Student: What chemical problem does this site on FlgN, a flagellar protein from Methylobacterium, pose for a binder?

Tutor: Its helices mix oily side chains with charged and polar ones, so a binder must cover the former without stranding the latter away from water. All structures and outcomes here come from a prediction model, and real binding may differ.

Student: The target is: MLLSSLNRLEATIDAETTALTVHDLRDQDEFNRRKSQSLVEFARLGRAVDAANLSAAEIDGLERVRAKLRRNHELLGIHLRAMQEVSDIVATMIRSAESDGTYSAALRYQE

Our starting minibinder, 68 residues long, is: DPDYEEAKKAYLREFVKKIEEYLASSSGSSKDGKLTKEELRRVALEFREALAGLFDSIPSSRVFILFQ

Predicted structure:
């Protein structure tokens, strides 16, 4: 059913967006799995759903989910790039640490 | 780009916090305040696992296209 699939995707997007906002990536694999499930659900529904007969609730849900997906997609891009740069900084710290392996070098990038 | 810079600072701060937690759990040697290269690598590997999850998010972004 379209409305229940919309609600499930919305819940997944809301949870992922919240986790990104606090920089908590521990559940990201679960969010990816849920989004992949929703992709399959919507591909199947697109073949069975008559667009001319969508209820007001379904139209509202589609518009709401579209806006949330757009924002979520933007956040994913920002956080992916930031985390890739942090990974590069850490690699540099590891190379620099071969002389003394210092905790202080890691703290320098905190500022 | 302030959103990008804020995320970068937050993730670096999280990495430093994991180092501090590791040092606090290392009884007897934590007074040294130093991390060996191998210990730094171990903490870094845990942190980089999160990066793989973000990279794998690209296929799930295709749902966005279906809502165009």
């Amino acid at each position: 059913m379209l409305l229940s699939s919309l609600n499930r995707l919305e819940a997944t997007i809301d949870a992922e967006t919240t986790a990104l906002t606090v920089h908590d990536l521990r559940d990201q694999d679960e969010f990816n799995r849920r989004k992949s499930q929703s992709l399959v659900e919507f591909a199947r529904l697109g073949r069975a759903v008559d667009a001319a007969n969508l209820s007001a609730a379904e139209i509202d849900g589609l518009e709401r989910v579209r806006a949330k997906l757009r924002r979520n997609h933007e956040l994913l891009g920002i956080h992916l790039r930031a985390m890739q740069e942090v990974s590069d900084i850490v690699a540099t710290m590891i190379r620099s640490a071969e002389s003394d392996g210092t905790y202080s070098a890691a703290l320098r990038y905190q500022e | 780009d302030p959103d990008y810079e804020e995320a970068k600072k937050a993730y670096l701060r999280e990495f430093v916090k994991k180092i501090e937690e590791y040092l606090a759990s290392s009884s007897g040697s934590s007074k040294d305040g130093k991390l060996t290269k191998e210990e730094l690598r171990r903490v870094a590997l845990e942190f980089r696992e999160a990066l793989a999850g973000l990279f794998d998010s690209i296929p799930s972004s295709r749902v966005f296209i279906l809502f165009q």

I'll name binder residues first and their target partners second. Take Y4H+F64R. Y4, in the first helix, lies against R81 and A82 and hydrogen-bonds to E85. F64, in the third, rests on L69 and R70.

Tutor: That mutant is a predicted loss, so we keep the starting design. H4 retains the tyrosine's partners, while R64 leaves target L69 and hydrogen-bonds to H73. Giving up oily contact may be the cost, though either mutation could be responsible.

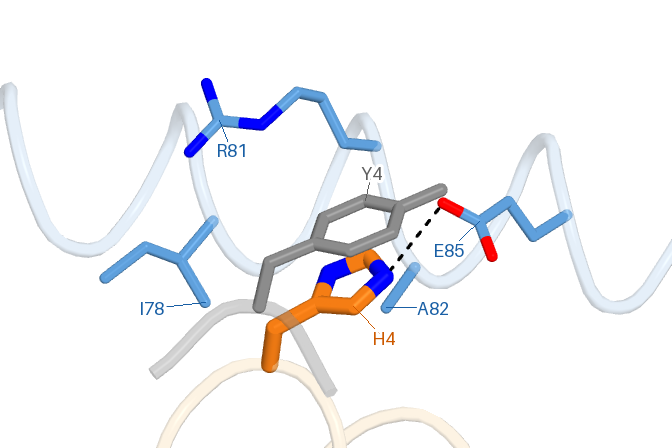
Y4H beside target I78, R81, A82 and E85, with the old side chain gray, the new one orange and the target's residues blue. These views use one predicted model apiece and draw its polar contacts as dashes; only those that persist from model to model count as bonds in the text.

Student: What about K8F+L51N? K8 forms a salt bridge with E85, and L51, in the second helix, touches M83 and Q84.

Tutor: A predicted gain, making this the best design so far. F8 spreads over target E85, V86, I89 and Y109, and N51 meets L25 and M83. The ring's nonpolar contact plausibly outweighs the lost salt bridge, but the mutations aren't tested separately.

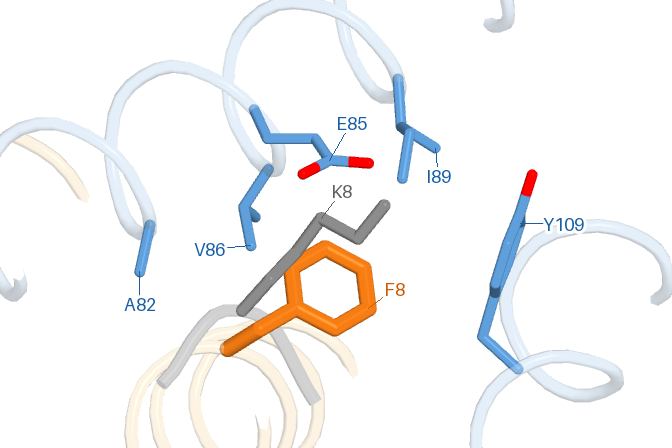
K8F with target A82, E85, V86, I89 and Y109.

Student: Building on that, I58F+F67Y? In the third helix, I58 touches L80, and F67 sits among L6, L9, F42, L62, V65, R66 and L69.

Tutor: The predicted loss is large, and the model finds no reliable placement for the binder. Tyrosine's hydroxyl may be unwelcome in that oily pocket, or the ring at 58 may be too bulky.

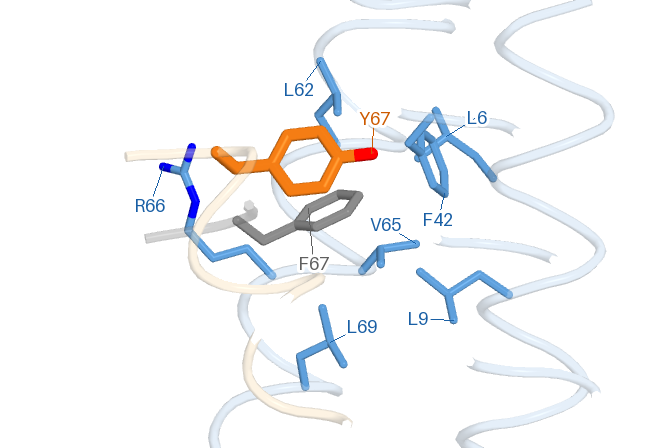
F67Y with target L6, L9, F42, L62, V65, R66 and L69.

Student: And F47W+F67V? F47, in the second helix, lies on M83 and V86, and F67 occupies its pocket.

Tutor: Again a large predicted loss, with the binder's position uncertain. Valine probably underfills the pocket, while tryptophan could crowd its neighbors.

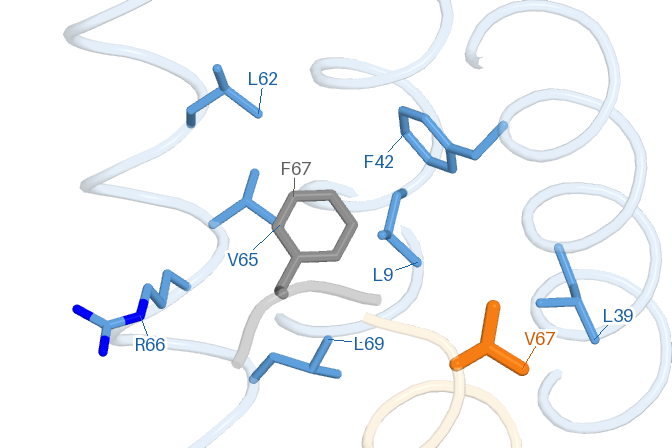
F67V, laid onto the earlier design's pose, with target L9, F42, V65 and L69 among the residues drawn.

Student: Next is R13Y+F67E. R13, in the first helix, only grazes Q110, while F67 is surrounded mostly by hydrocarbon.

Tutor: No dependable complex emerges, a large predicted loss. Burying glutamate's charge among leucines is the likelier cause, although R13Y may contribute.

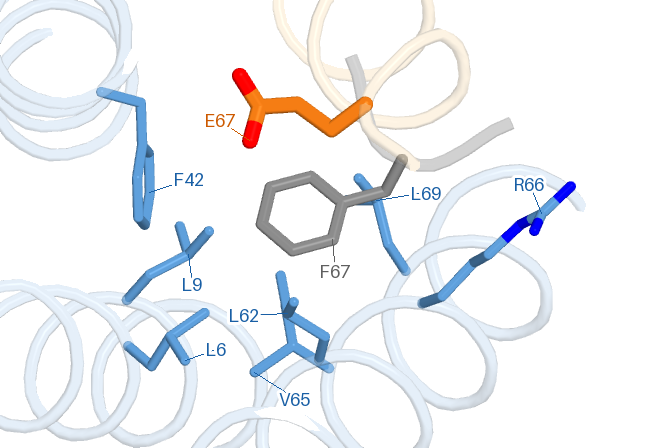
F67E with target L6, L9, F42, L62, V65, R66 and L69.

Student: How does L23F+F67M fare? Binder L23 touches Y103, and F67 has the same pocket partners.

Tutor: It gives a predicted loss, though a milder one. Neither new side chain holds a lasting contact with the target. Methionine is oily but flexible, so the pocket may need the ring's shape too.

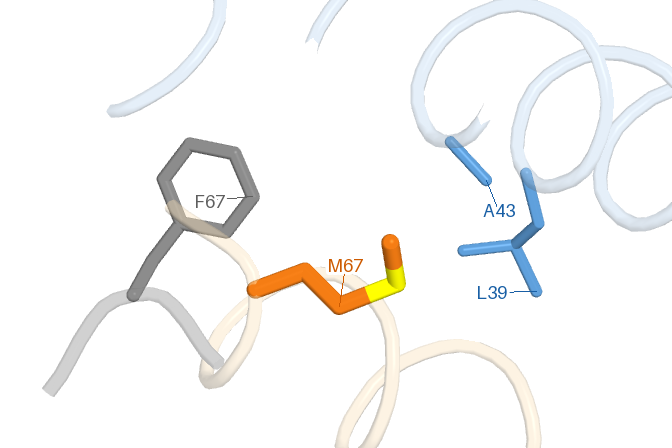
F67M, with the old binder laid onto the new pose, near target L39 and A43.

Student: Then A7E+F67Q? A7, in the first helix, sits against H79, and F67 against F42 and its neighbors.

Tutor: This brings a large predicted loss and no trustworthy arrangement. Glutamine's amide would find few hydrogen-bond partners in the pocket, and glutamate may not fit where alanine does.

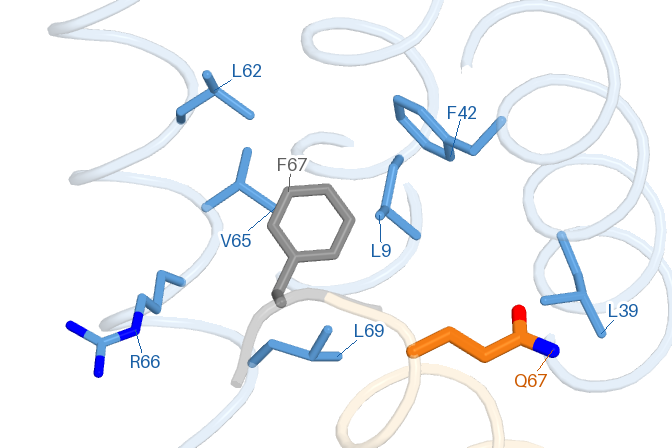
F67Q, laid onto the earlier design's pose, with target L9, F42, V65 and L69 among the residues drawn.

Student: Consider Y4D+S61P. Y4 now covers I78, R81 and A82 and bonds to E85. S61, in the third helix, brushes H73 and L76.

Tutor: The model cannot settle the binder, and the predicted loss is large. Aspartate would remove the ring and put negative charge near target E85, while proline could disturb the binder's helix.

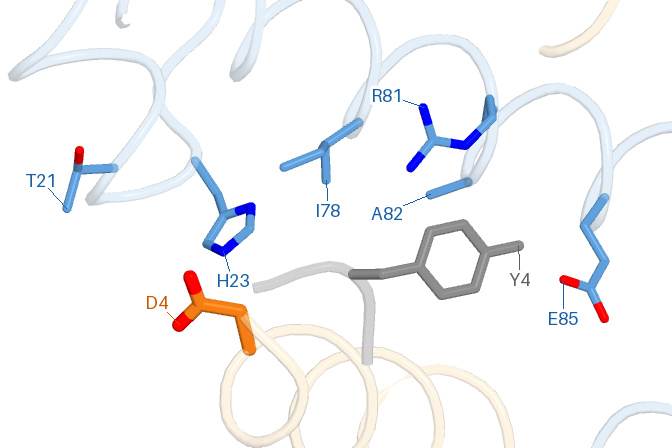
Y4D, laid onto the earlier design's pose, near target I78, R81, A82 and E85.

Student: What does F15D do alone? F15, in the first helix, rests on V90.

Tutor: It causes a large predicted loss, leaving no credible binding mode. Here one mutation is responsible. A charge probably cannot replace the ring on this oily patch, and the ring may also support the binder's fold.

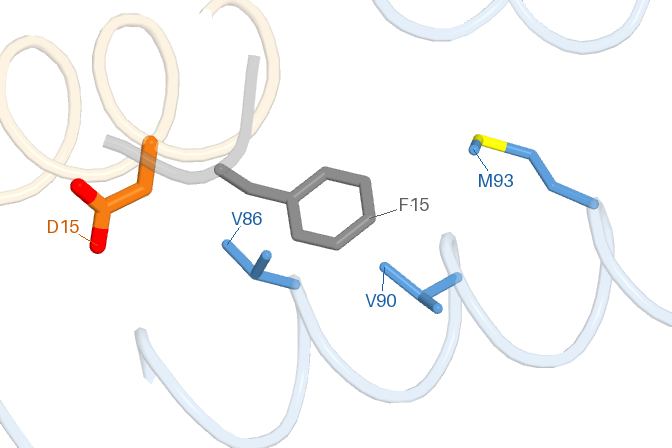
F15D, laid onto the earlier design's pose, near target V86, V90 and M93.

Student: And A7S+L35R? A7 touches H79, while L35, in a loop, has no consistent partner.

Tutor: Another large predicted loss, without a reliable complex. The contacts explain little. Position 7 may prefer a small nonpolar group, or L35 may matter within the binder.

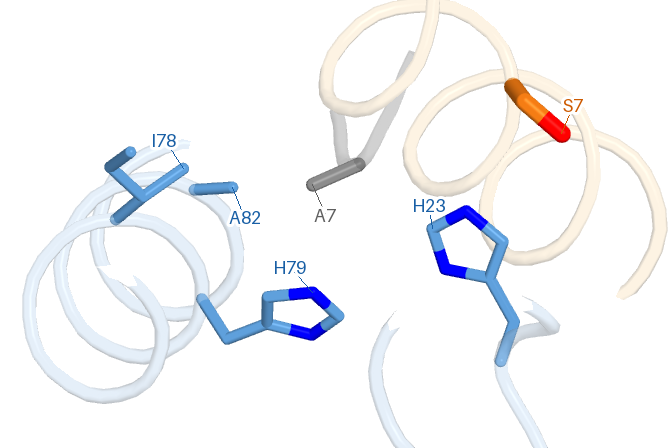
A7S, laid onto the earlier design's pose, near target H23, I78, H79 and A82.

Student: What of K37Y+F47V, both in the second helix? K37 touches A97, and F47 touches M83 and V86.

Tutor: The pair comes out as a predicted loss. Y37 lies on target I94, but V47 loses steady contact, perhaps because valine is too short to reach M83.

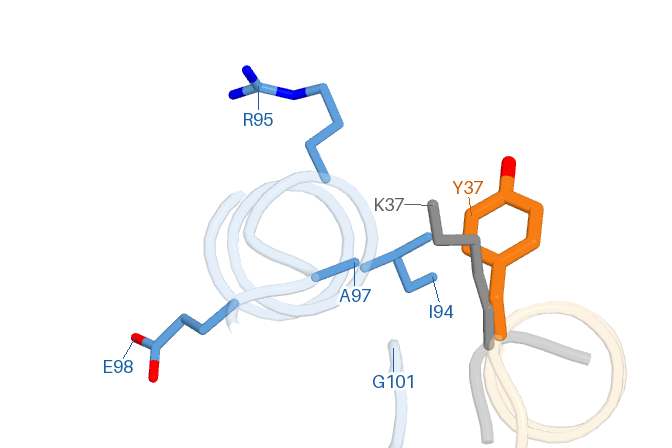
K37Y with target I94, R95, A97, E98 and G101.

Student: Next, D1E+L54F. D1, at the chain's tip, skims I78. L54, in the second helix, nestles among L25, H79, L80 and M83.

Tutor: We get a predicted loss. E1 has no regular partner, and F54 adds target L20 and Q28 but leaves L80. Leucine may fit this spot better, despite the ring's wider reach.

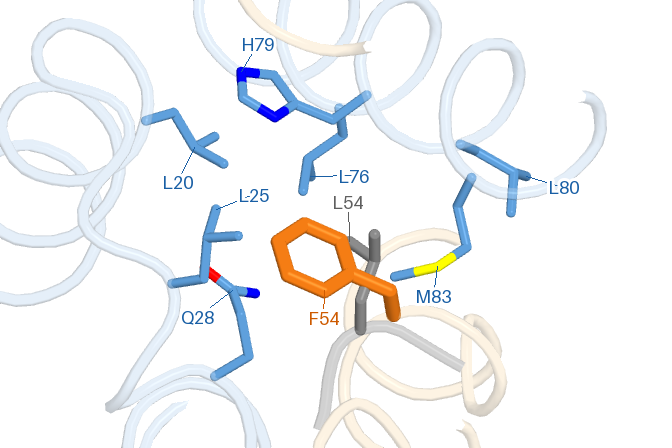
L54F with target L20, L25, Q28, L76, H79, L80 and M83.

Student: How about I58A, where the isoleucine touches L80?

Tutor: That is a predicted gain and becomes the best design so far. A58 makes no lasting contact itself, but binder F55 now reaches target L80, and binder D56 forms a backbone hydrogen bond with target N32. Less bulk may let this stretch settle closer, which would also fit the loss in the I58F mutant.

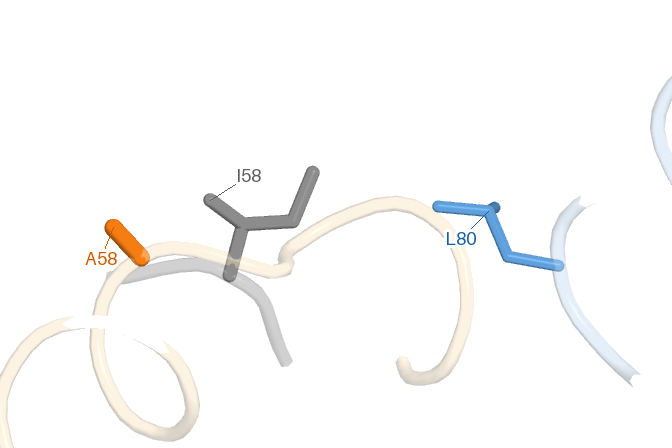
I58A with target L80.

Student: From there, L40I? L40, in the second helix, touches M93 and I94.

Tutor: A predicted loss follows. I40 keeps target I94 but lets go of M93. Isoleucine branches nearer the backbone, which probably spoils the reach.

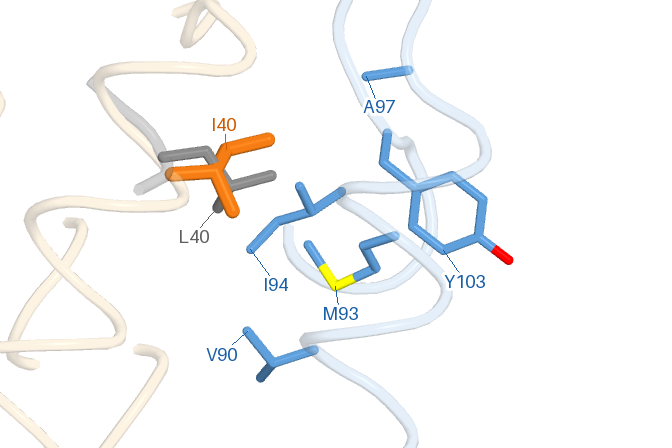
L40I with target V90, M93, I94, A97 and Y103.

Student: And F64W? F64 currently lies against L69 and H73.

Tutor: The prediction is essentially unchanged, so F64 stays. W64 keeps both partners and adds target R70. The spot seems to accept a larger ring without rewarding it.

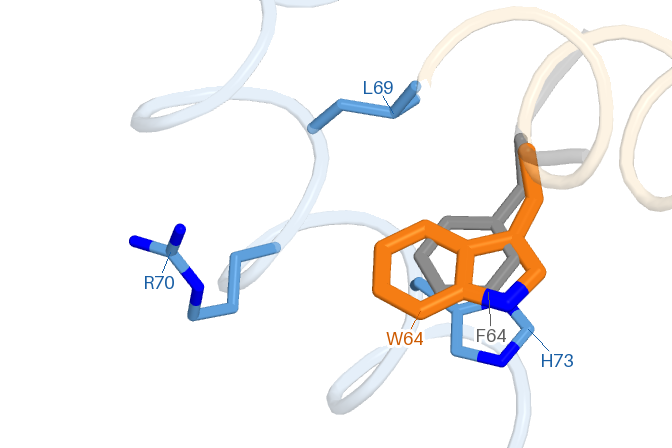
F64W with target L69, R70 and H73.

Student: What happens with F55K+V63F? F55 covers L80 and M83, and V63, in the third helix, fits among L9, K35, L39 and L69.

Tutor: The binder has no convincing placement, a large predicted loss. Lysine brings charge to an oily patch, and phenylalanine may overfill valine's space. Either could suffice.

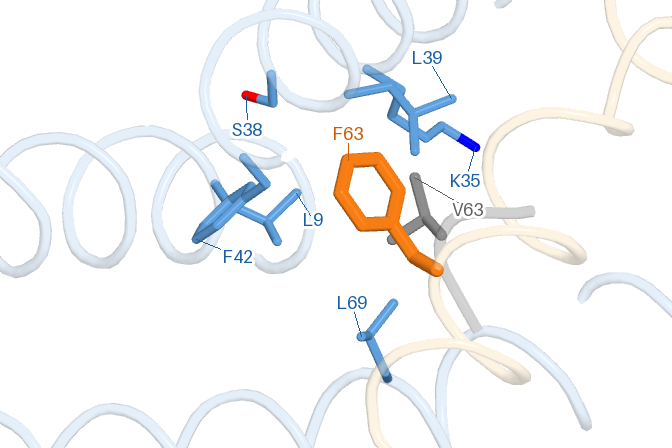
V63F with target L9, K35, S38, L39, F42 and L69.

Student: Then Y4F+E14Q? Y4 lies along I78, R81 and A82 and bonds to E85. E14, also in the first helix, has no stable partner.

Tutor: This mutant yields a predicted gain and is now the best design so far. F4 rests on target R81, A82 and E85 without the hydrogen bond, while Q14 bonds to the backbone of target H23. The six-membered ring may matter more than its hydroxyl, and glutamine's amide can donate a hydrogen bond where glutamate cannot. The credit can't be divided.

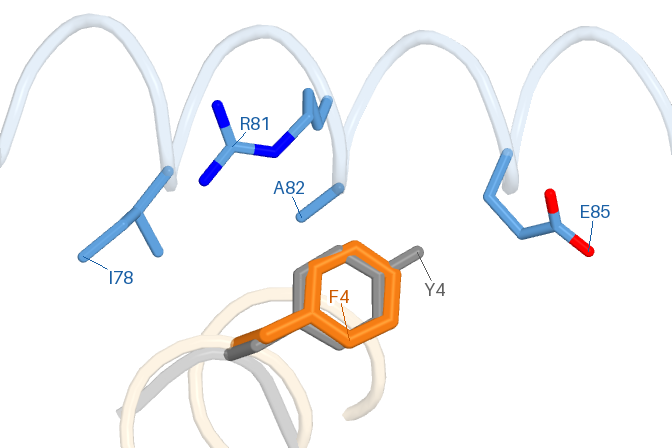
Y4F with target I78, R81, A82 and E85.

Student: What about S57A+R62F, in the third helix? S57 has no persistent contact, and R62 leans on L39.

Tutor: It is a large predicted loss. A57 just grazes target N32 and L76, and F62 still touches L39. Binder Q14's hydrogen bond disappears, as does binder G53's to target D29, suggesting a wider shift.

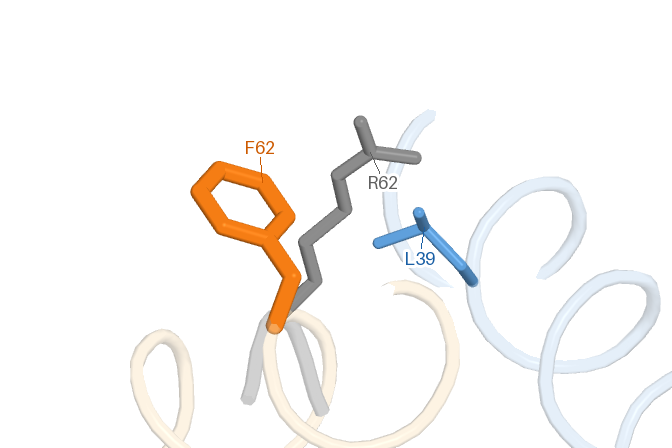
R62F with target L39.

Student: And R62F by itself, again replacing the arginine on L39?

Tutor: The predicted loss is still large, so S57A isn't needed to cause it. F62 now meets target H73, binder F64 moves to target L9, S38 and L39, and backbone bonds to D29 and N32 vanish. Arginine may help keep this helix oriented, with an extra oily ring favoring other arrangements.

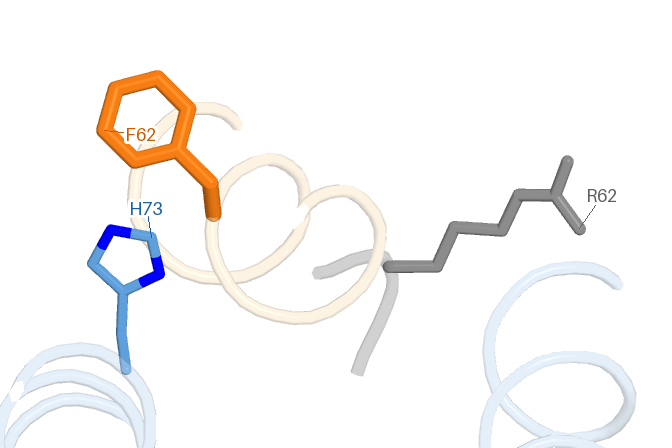
R62F, with the old binder laid onto the new pose, near target H73.

Student: Which design is best overall?

Tutor: The one carrying Y4F+K8F+E14Q+L51N+I58A, a large predicted gain over the start, with a confidently modelled interface: DPDFEEAFKAYLRQFVKKIEEYLASSSGSSKDGKLTKEELRRVALEFREANAGLFDSAPSSRVFILFQ

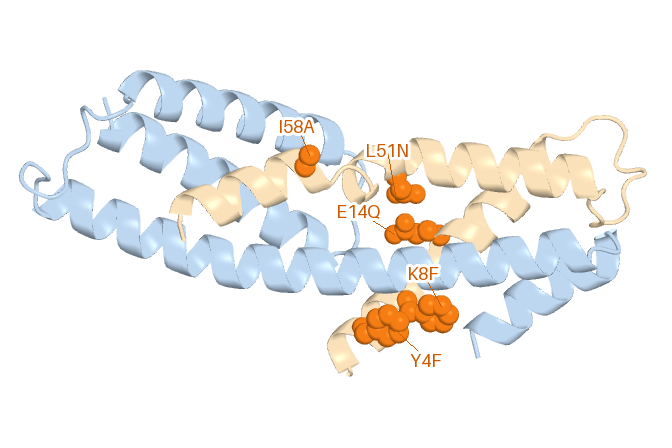
The final complex, with the target pale blue, the binder pale orange and side chains that differ from the start as orange spheres.

Student: So what does this target want from a binder?

Tutor: The predictions favor well-fitted nonpolar side chains along the target's helices. That means phenylalanine at binder 4, 8, 15, 47 and 55, facing the stretch from target L80 to V90, and leucine at 40 and 54. In the third helix they favor valine at 63, an aromatic ring at 64, and phenylalanine at 67 in the pocket around target L9, F42 and L69. Small alanines suit 7 and 58, arginine suits 62, and glutamine at 14 offers a hydrogen bond to the target's backbone.

They disfavor charge on the oily patches, replacing F67, a ring at 62, and extra bulk in snug places. The evidence is clearest at 15, 40, 58, 62 and 64, each mutated alone. The other preferences are inferred from paired mutations.